Mutating an antibody Fv against an Xre family regulator

A tryptophan in a loop is the only aromatic residue at this site, which otherwise mixes charged, polar and aliphatic side chains, mostly on helices. The target is a DNA-binding Xre family transcriptional regulator from Pseudonocardiaceae. All structures and binding changes here are computational predictions, not experimental observations.

Target sequence: MQIEWRLRKVMASRDIWSATELRELLMQRVGFEISLQSVSDLVKKQPVQVKMATLQALCTTLQCTPNELFGIDTPRDVSLVEPDDAKSRDET

Starting Fv: VH: EVKLQESGGGLVQPGGSLKLSCATSGFTFSSYIMYWVRQTPEKRLEWVAYINPIGDNTYYPDTVKGRFTISRDNAKNTLYLQMSRLKSEDTAMYYCARSQLLSSGGYWGQGTTVTVSS VL: DIVLTQSPSSLSASLGDTITITCHASQNISKYLSWYQQKPGNIPKLLIYKASNLQTGVPSRFSGSGSGTGFTLTISSLQPEDIATYYCQQQITFTGTFGGGTKLEIK

Structure prediction before any mutation:
Amino acid sequence: MQIEWRLRKVMASRDIWSATELRELLMQRVGFEISLQSVSDLVKKQPVQVKMATLQALCTTLQCTPNELFGIDTPRDVSLVEPDDAKSRDET
Amino acid sequence: EVKLQESGGGLVQPGGSLKLSCATSGFTFSSYIMYWVRQTPEKRLEWVAYINPIGDNTYYPDTVKGRFTISRDNAKNTLYLQMSRLKSEDTAMYYCARSQLLSSGGYWGQGTTVTVSS
Amino acid sequence: DIVLTQSPSSLSASLGDTITITCHASQNISKYLSWYQQKPGNIPKLLIYKASNLQTGVPSRFSGSGSGTGFTLTISSLQPEDIATYYCQQQITFTGTFGGGTKLEIK
Repeated sequence: MQIEWRLRKVMASRDIWSATELRELLMQRVGFEISLQSVSDLVKKQPVQVKMATLQALCTTLQCTPNELFGIDTPRDVSLVEPDDAKSRDET
Repeated sequence: EVKLQESGGGLVQPGGSLKLSCATSGFTFSSYIMYWVRQTPEKRLEWVAYINPIGDNTYYPDTVKGRFTISRDNAKNTLYLQMSRLKSEDTAMYYCARSQLLSSGGYWGQGTTVTVSS
Repeated sequence: DIVLTQSPSSLSASLGDTITITCHASQNISKYLSWYQQKPGNIPKLLIYKASNLQTGVPSRFSGSGSGTGFTLTISSLQPEDIATYYCQQQITFTGTFGGGTKLEIK
């Protein structure tokens, strides 16, 4: 399994669509200073590491938990489901 | 098609309690921030509760903090508002809303009326 | 809390007029202001987001401007269907506050 960085997904659910927008909200909501290039890298790339201060600022600005920013790239499939569950699908 | 449908409104005496529900369909409910917004008889719009997608982070204005509780059941695609110690000032149309308050395409239900009077 | 003050609280105008409605924020909200239209018996409808971006399907006679603390909604060539109450909402914080509304009537 590999860890997925879900920052763009979390941003979209808060109607935030650009690195410029995220940077402005980080400053305005948390007072977190960060360069546009650094925010752009966080939005566009899978980071090798994230500082805890950056992670906290993102979570506070986006009103999310760390669990929403990280995922495991695992299929939704389960081995067997009861008939009532056969209609369910989970999309993210 | 995105659908939001509120229920559970009614007439209640001051100090009473009500629980509102909002049934949702047509989108991945568990991925969105949800809100309760109310419109008073004077036509003022006020947000009253906010909940993150997981449901473990909630916010309230001071006017309702400690009296209202927002919650969600992601397995049932349903949003809730538990209202307690109701006051006449809480009389309003209550709307369930999905997170597009920051940009285009906001989705609101048709509302449910709560009337608090003796 | 961020307070939004709308002016005027009500407005009467003729068909074809151009009107403006203002919204003042008690602190800097950058461009994160939306405008809503609510016709009688309906829910509020988003017109403008992020101060000046026109929502899909909204007529181009609606426009928005401003940043910081001062914002304006302009409706040109006023039409009968524009009879409504108009609200601003700040969206810089996690939970947005609304202005008090402006009731528009056609005389």

H: and L: mark the binder's heavy and light chains, numbered sequentially along each, and unprefixed residues belong to the target. Each mutant is built on the best design so far, called the reference. Initially that is the starting Fv, which has no reliably predicted binding pose.

Mutant 1. H:Y50P + H:N52D + H:Y59F scores level with the reference. These CDR-H2 mutations replace a ring with proline, add a negative charge and remove a hydroxyl. None of the new residues keeps hold of the target, and the starting Fv stays.

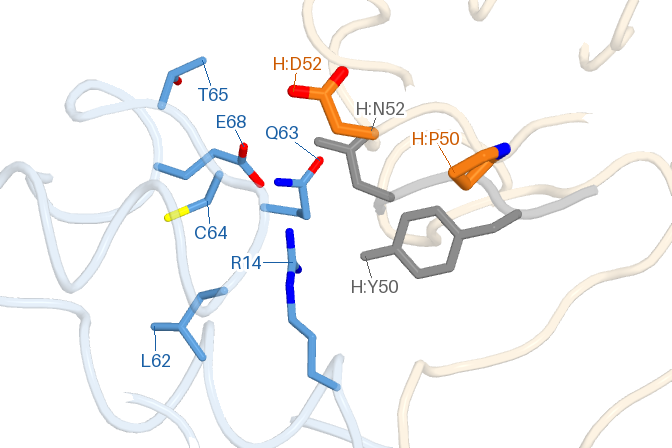
H:N52D and H:Y50P, with old side chains gray, new ones orange, and target residues R14, L62, Q63, C64, T65 and E68 blue. The close-ups each come from a single predicted structure, whose polar contacts are dashed; only those that persist from model to model count as bonds in the text.

Mutant 2. With H:N57S + L:I92L, computed binding is essentially unchanged. The new CDR-L3 leucine rests against Q28, while the CDR-H2 serine finds no lasting partner. Leucine keeps the size and hydrophobicity of isoleucine, so it may offer little new. Neither mutation is kept.

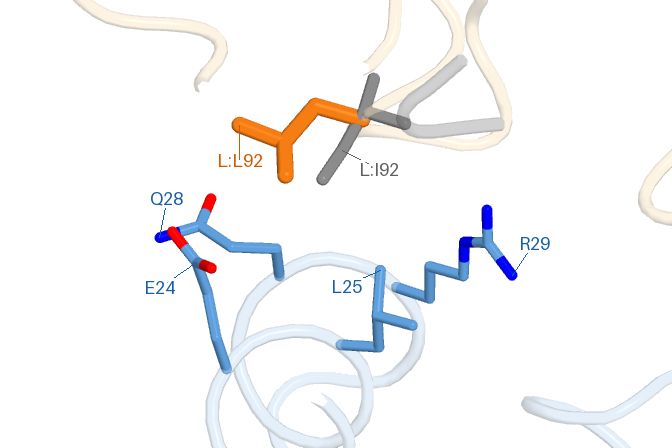
L:I92L beside target residues E24, L25, Q28 and R29.

Mutant 3. H:S30T + L:Y32L scores below the reference. It adds a methyl group in CDR-H1 and trades an aromatic ring for a branched chain in CDR-L1. Neither design can be placed reliably on the target, so contacts cannot explain the drop.

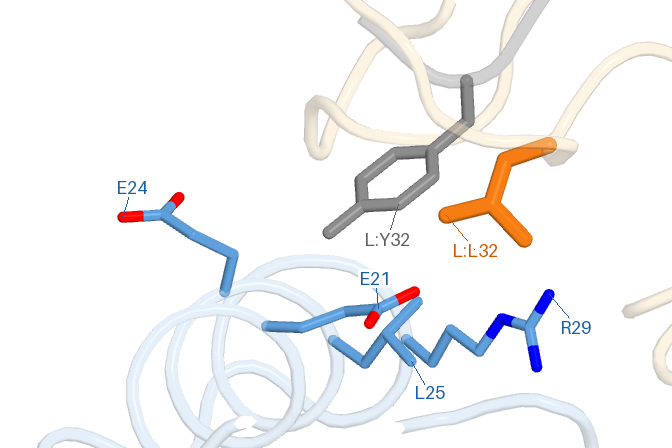
L:Y32L with target residues E21, E24, L25 and R29.

Mutant 4. H:L101F + H:S104G + L:Y32F is favored by the calculation and becomes the reference. A defined pose emerges, with H:F101 in CDR-H3 against R29 and L:F32 against the helical residues E21 and L25. H:G104 makes no persistent contact. Phenyl rings suit both leucine and the methylene stretches of charged side chains, which plausibly helps, although no single mutation can take the credit.

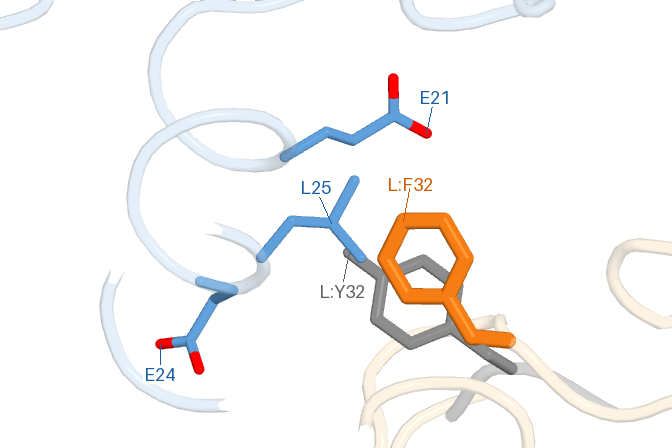
L:Y32F next to target residues E21, E24 and L25.

Mutant 5. For H:F101Y + L:I92V, computed binding goes down. In the reference, H:F101 lies on R29 and L:I92 on Q28, whereas the mutant's placement is uncertain. Burying a new hydroxyl or shortening a packing side chain could each be costly, and this pair does not separate them.

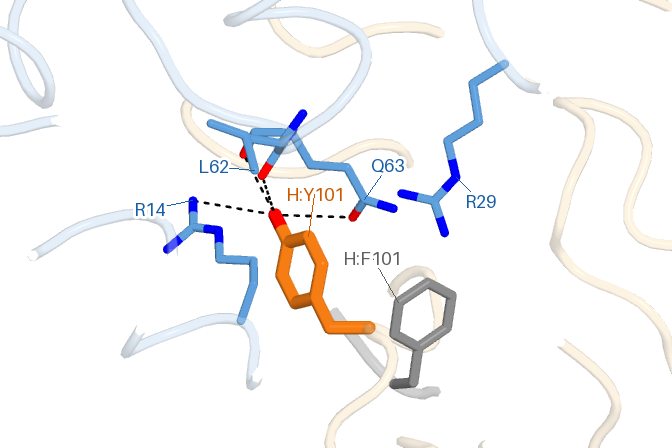
H:F101Y among target residues R14, R29, L62 and Q63.

Mutant 6. H:S31D is disfavored by the calculation. The CDR-H1 serine only grazes Q63, yet with aspartate there is no longer a dependable pose. The added charge may be unwelcome here, but so faint a contact does not explain why.

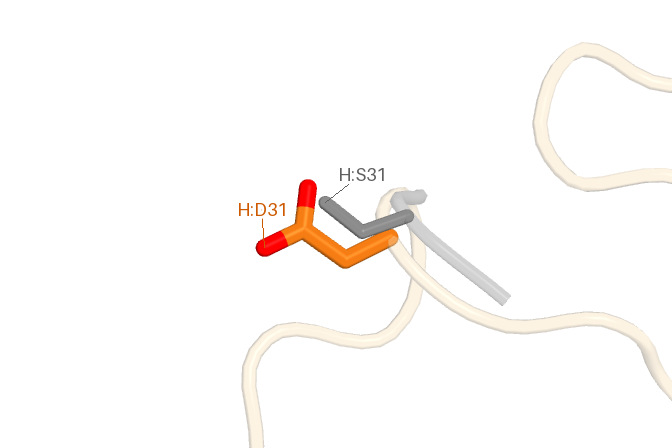
H:S31D, with the mutant overlaid on the earlier design's pose and no target residue near enough to draw.

Mutant 7. H:I33E + H:P53K scores above the reference, and both mutations carry forward. The old isoleucine and proline both lean on Q63. Now H:E33 only brushes it, and H:K53 sits near the like-charged R14, neither of which looks helpful. The benefit may be indirect, since H:N52 gains a hydrogen bond to Q63, H:F101 reaches L62 and L:I92 meets E24.

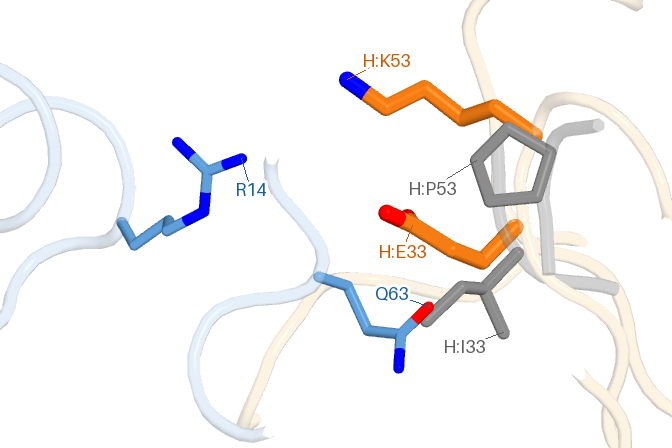
H:P53K and H:I33E near target residues R14 and Q63, with the old binder overlaid on the new pose.

Mutant 8. With H:Y59G + H:L102I, computed binding goes down. Glycine gives up the tyrosine's light touch on T60 and Q63. In CDR-H3, leucine's packing against I16 and L25 becomes glancing contact spread over R14, D15, I16, L25 and R29, and the H:N52 hydrogen bond to Q63 also disappears. New contacts, including a salt bridge from H:K53 to E68, apparently do not compensate.

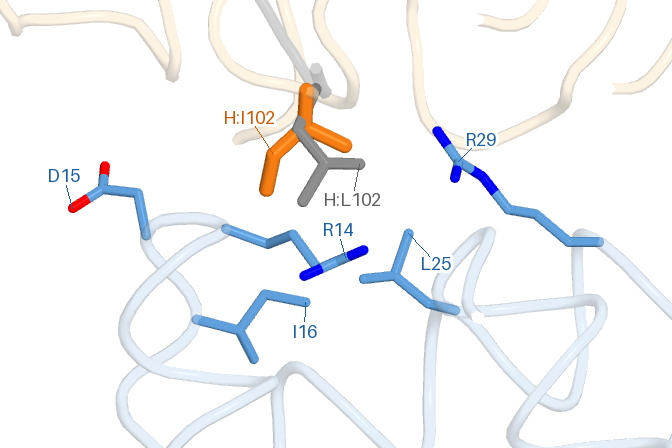
H:L102I with target residues R14, D15, I16, L25 and R29.

Mutant 9. H:Y59Q + H:L102S scores about even with the reference, which stays. Neither new residue engages the target steadily, so the leucine's contacts with I16 and L25 are gone. However, H:F101 leaves L62 and Q63 and takes over that same hydrophobic patch, which may be why the leucine can be spared.

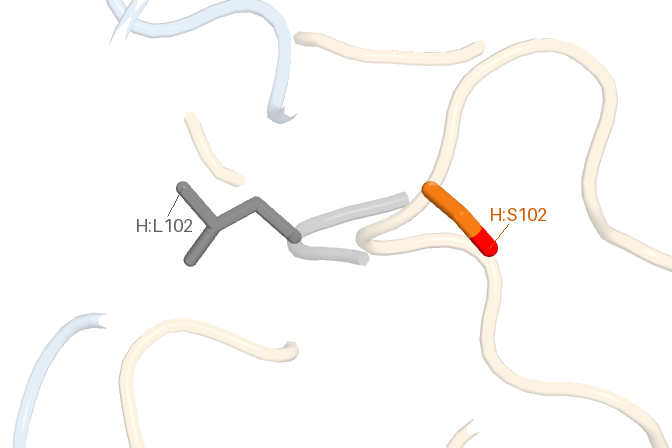
H:L102S, with the old binder overlaid on the new pose and no target residue within drawing range.

Mutant 10. H:E33I + L:Q55E + L:Q91E + L:G96Y is disfavored by the calculation. Isoleucine regains its packing on Q63, L:E55 stays out of contact, L:E91 keeps the backbone hydrogen bond to R29, and L:Y96 just reaches that arginine. Meanwhile Q63 gains a hydrogen bond from H:Y50 but loses those from H:N52 and H:N57, along with its H:F101 contact. That exchange may be the cost.

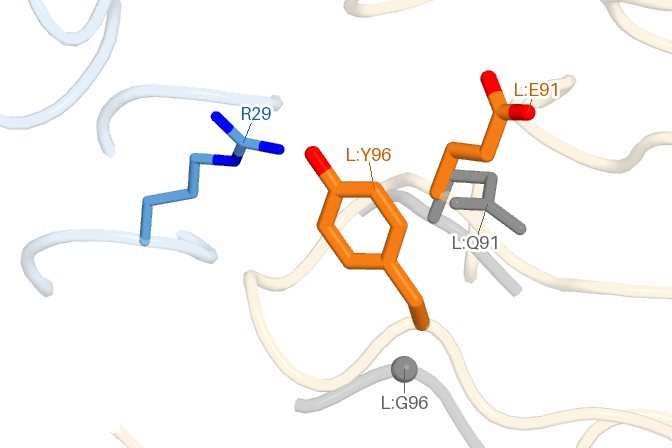
L:Q91E and L:G96Y beside target residue R29.

Mutant 11. H:S103R makes computed binding go up and joins the reference. Neither serine nor arginine at this CDR-H3 position holds a contact with the target, and L:F94 even loses its packing on T60. The gain belongs to this mutation alone, but the contacts do not account for it. Loop shape or longer-range electrostatics might contribute.

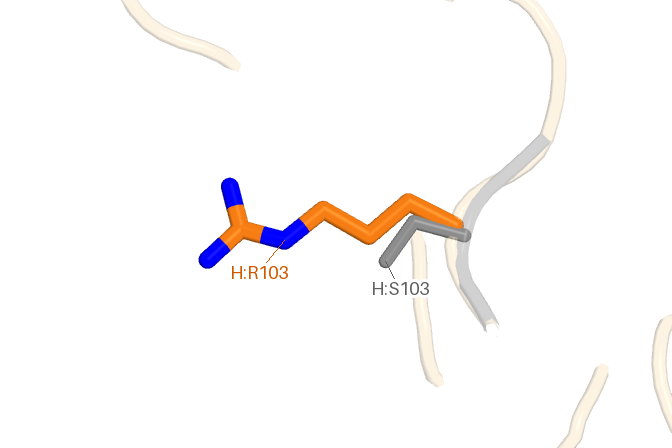
H:S103R, with no target residue close enough to show.

Mutant 12. L:T93N scores below the reference. Both side chains merely skim Q28 and R29, so the contacts offer no explanation. The beta-branched threonine may better support this stretch of CDR-L3, where the nearby backbone hydrogen-bonds to R29.

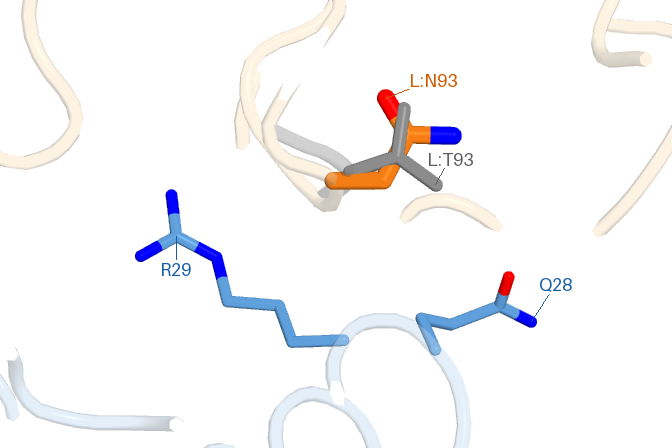
L:T93N next to target residues Q28 and R29.

Mutant 13. For H:L102P + L:I29V + L:Q91T + L:G96S, computed binding goes up, and all four are kept. Proline rests on D15 in the target loop, where leucine covered I16 and L25, and H:F101 moves onto that pair from L62 and Q63. L:T91 preserves the backbone hydrogen bond to R29. L:V29 and L:S96 have no stable contacts, but L:N28 now meets E24. Mutant 9 shows the same phenylalanine shift without a gain, so the advantage may come from proline's rigidity, its D15 contact or the light-chain changes.

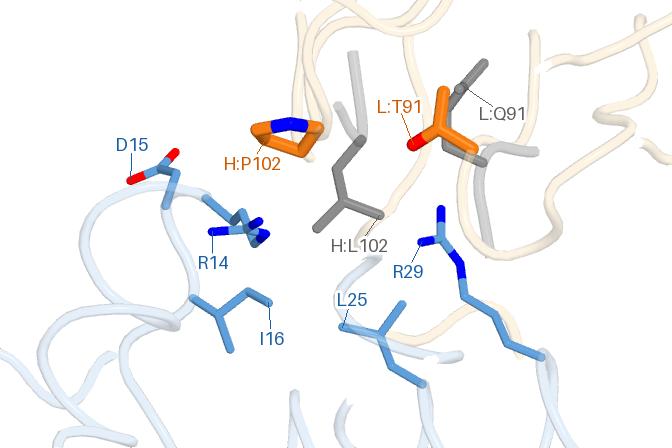
H:L102P and L:Q91T with target residues R14, D15, I16, L25 and R29.

Mutant 14. H:Y59M + L:K50R + L:I92S + L:F94Y scores far below the reference, and its pose cannot be trusted. H:Y59 only grazes T60, but the other replaced residues are well engaged. L:K50 in CDR-L2 forms a salt bridge with E21 and a hydrogen bond to the D15 backbone. L:I92 lies across E24, L25 and Q28, and L:F94 covers R29, T60 and Q63. Serine cannot supply isoleucine's nonpolar surface, and arginine may not fit the lysine's geometry, but the blame cannot be apportioned.

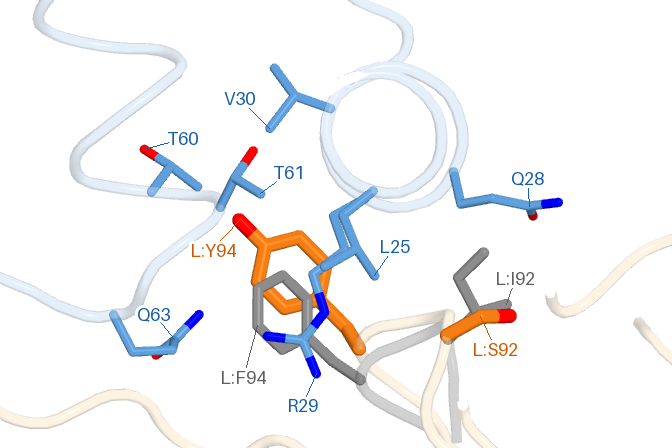
L:F94Y and L:I92S among target residues L25, Q28, R29, V30, T60, T61 and Q63.

Mutant 15. L:F32L is disfavored by the calculation. Leucine still touches L25 but loses E21, and neighboring L:S30 comes away from E24. This single mutation suggests that a flat ring spans the helix face better than a branched chain, which also fits the drop in mutant 3.

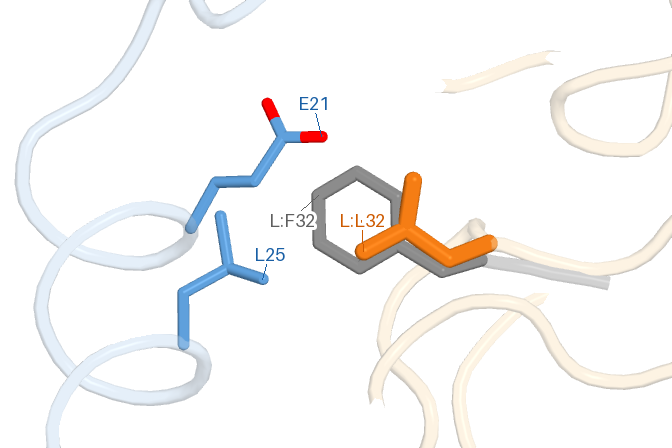
L:F32L beside target residues E21 and L25.

Mutant 16. With H:E33A + L:T91L + L:T95P, computed binding goes down sharply. Alanine loses a marginal Q63 contact, L:L91 retains the backbone bond to R29, and L:P95, like the threonine, stays off the target. Elsewhere, H:N52 loses its hydrogen bond to Q63, and L:N28 and L:S30 both release E24. New salt bridges from H:K53 to E68 and L:K50 to D15 do not rescue it. Proline or the bulkier leucine may distort CDR-L3 and shift the binder.

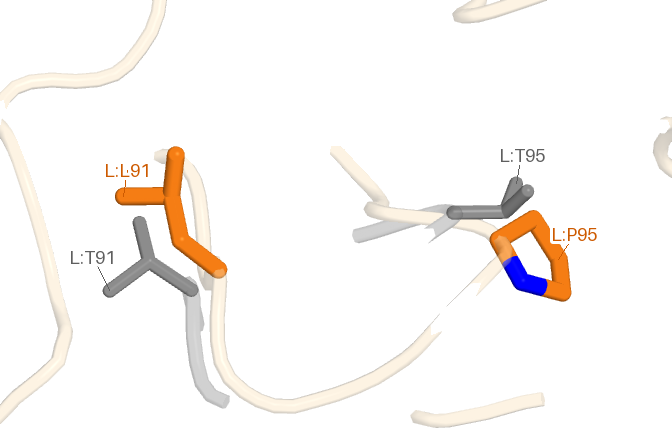
L:T91L and L:T95P, with no target residue near enough to draw.

Mutant 17. H:F101Y + L:F94Y is strongly disfavored by the calculation. H:F101 nestles among R14, I16, L25 and R29, whereas tyrosine retains only R14. L:Y94 stays on R29 and Q63 and trades packing on T60 for hydrogen bonds to Q63 and the T60 backbone. The lost hydrophobic contact at H:101 probably outweighs those bonds. That agrees with mutant 5, although neither tyrosine is tested alone.

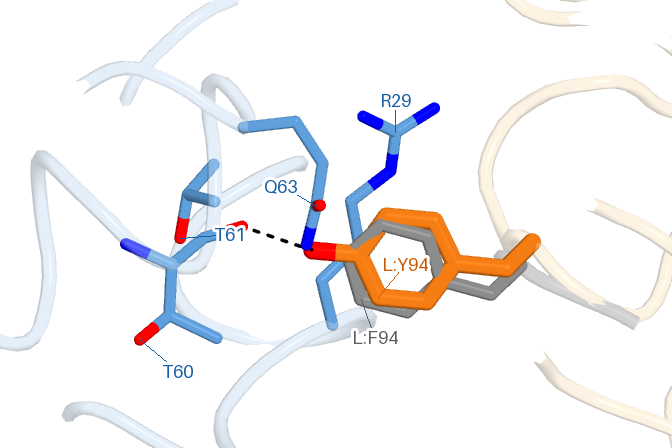
L:F94Y with target residues R29, T60, T61 and Q63.

The best design overall is mutant 13, which also carries the mutations of mutants 4, 7 and 11. Its computed binding is far above that of the start, and its interface is predicted with confidence.

Final Fv: VH: EVKLQESGGGLVQPGGSLKLSCATSGFTFSSYEMYWVRQTPEKRLEWVAYINKIGDNTYYPDTVKGRFTISRDNAKNTLYLQMSRLKSEDTAMYYCARSQFPRGGGYWGQGTTVTVSS VL: DIVLTQSPSSLSASLGDTITITCHASQNVSKFLSWYQQKPGNIPKLLIYKASNLQTGVPSRFSGSGSGTGFTLTISSLQPEDIATYYCQQTITFTSTFGGGTKLEIK

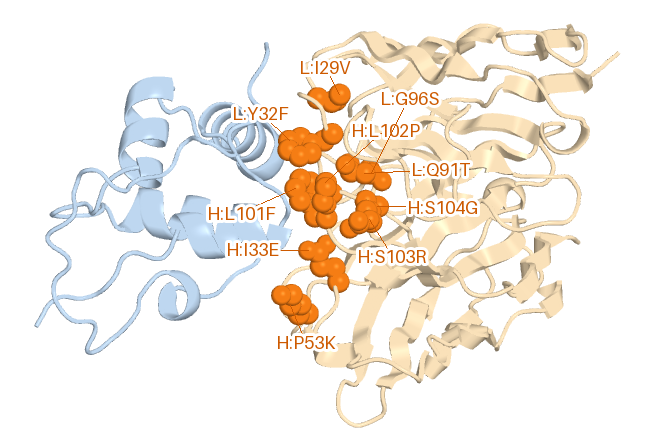
The whole final complex, with the target pale blue, the binder pale orange and side chains that differ from the start as orange spheres.

Against this target, the predictions favor nonpolar coverage of L25 and its surroundings. That means phenylalanine at H:101 reaching I16, L25 and R29, phenylalanine at L:32 spanning E21 and L25, isoleucine at L:92 along the helix, and phenylalanine at L:94 across R29, T60 and Q63. Of these, only the L:32 preference is isolated by a single mutation.

Polar contacts complete the favored interface. Asparagines at H:52 and H:57 hydrogen-bond to Q63, lysine at L:50 pairs with E21, and the backbone at L:91 and L:92 holds R29. Arginine is preferred over serine at H:103 despite having no steady contact, and proline suits H:102 when H:F101 covers the hydrophobic patch.

The predictions disfavor leucine at L:32, aspartate at H:31 and asparagine at L:93. On the weaker evidence of combined mutations, they also argue against tyrosine at H:101 or L:94, smaller side chains at L:92 and proline at L:95. Extra salt bridges or hydrogen bonds do not improve computed binding in the mutants that gain them while giving up the nonpolar packing or the asparagine bonds to Q63.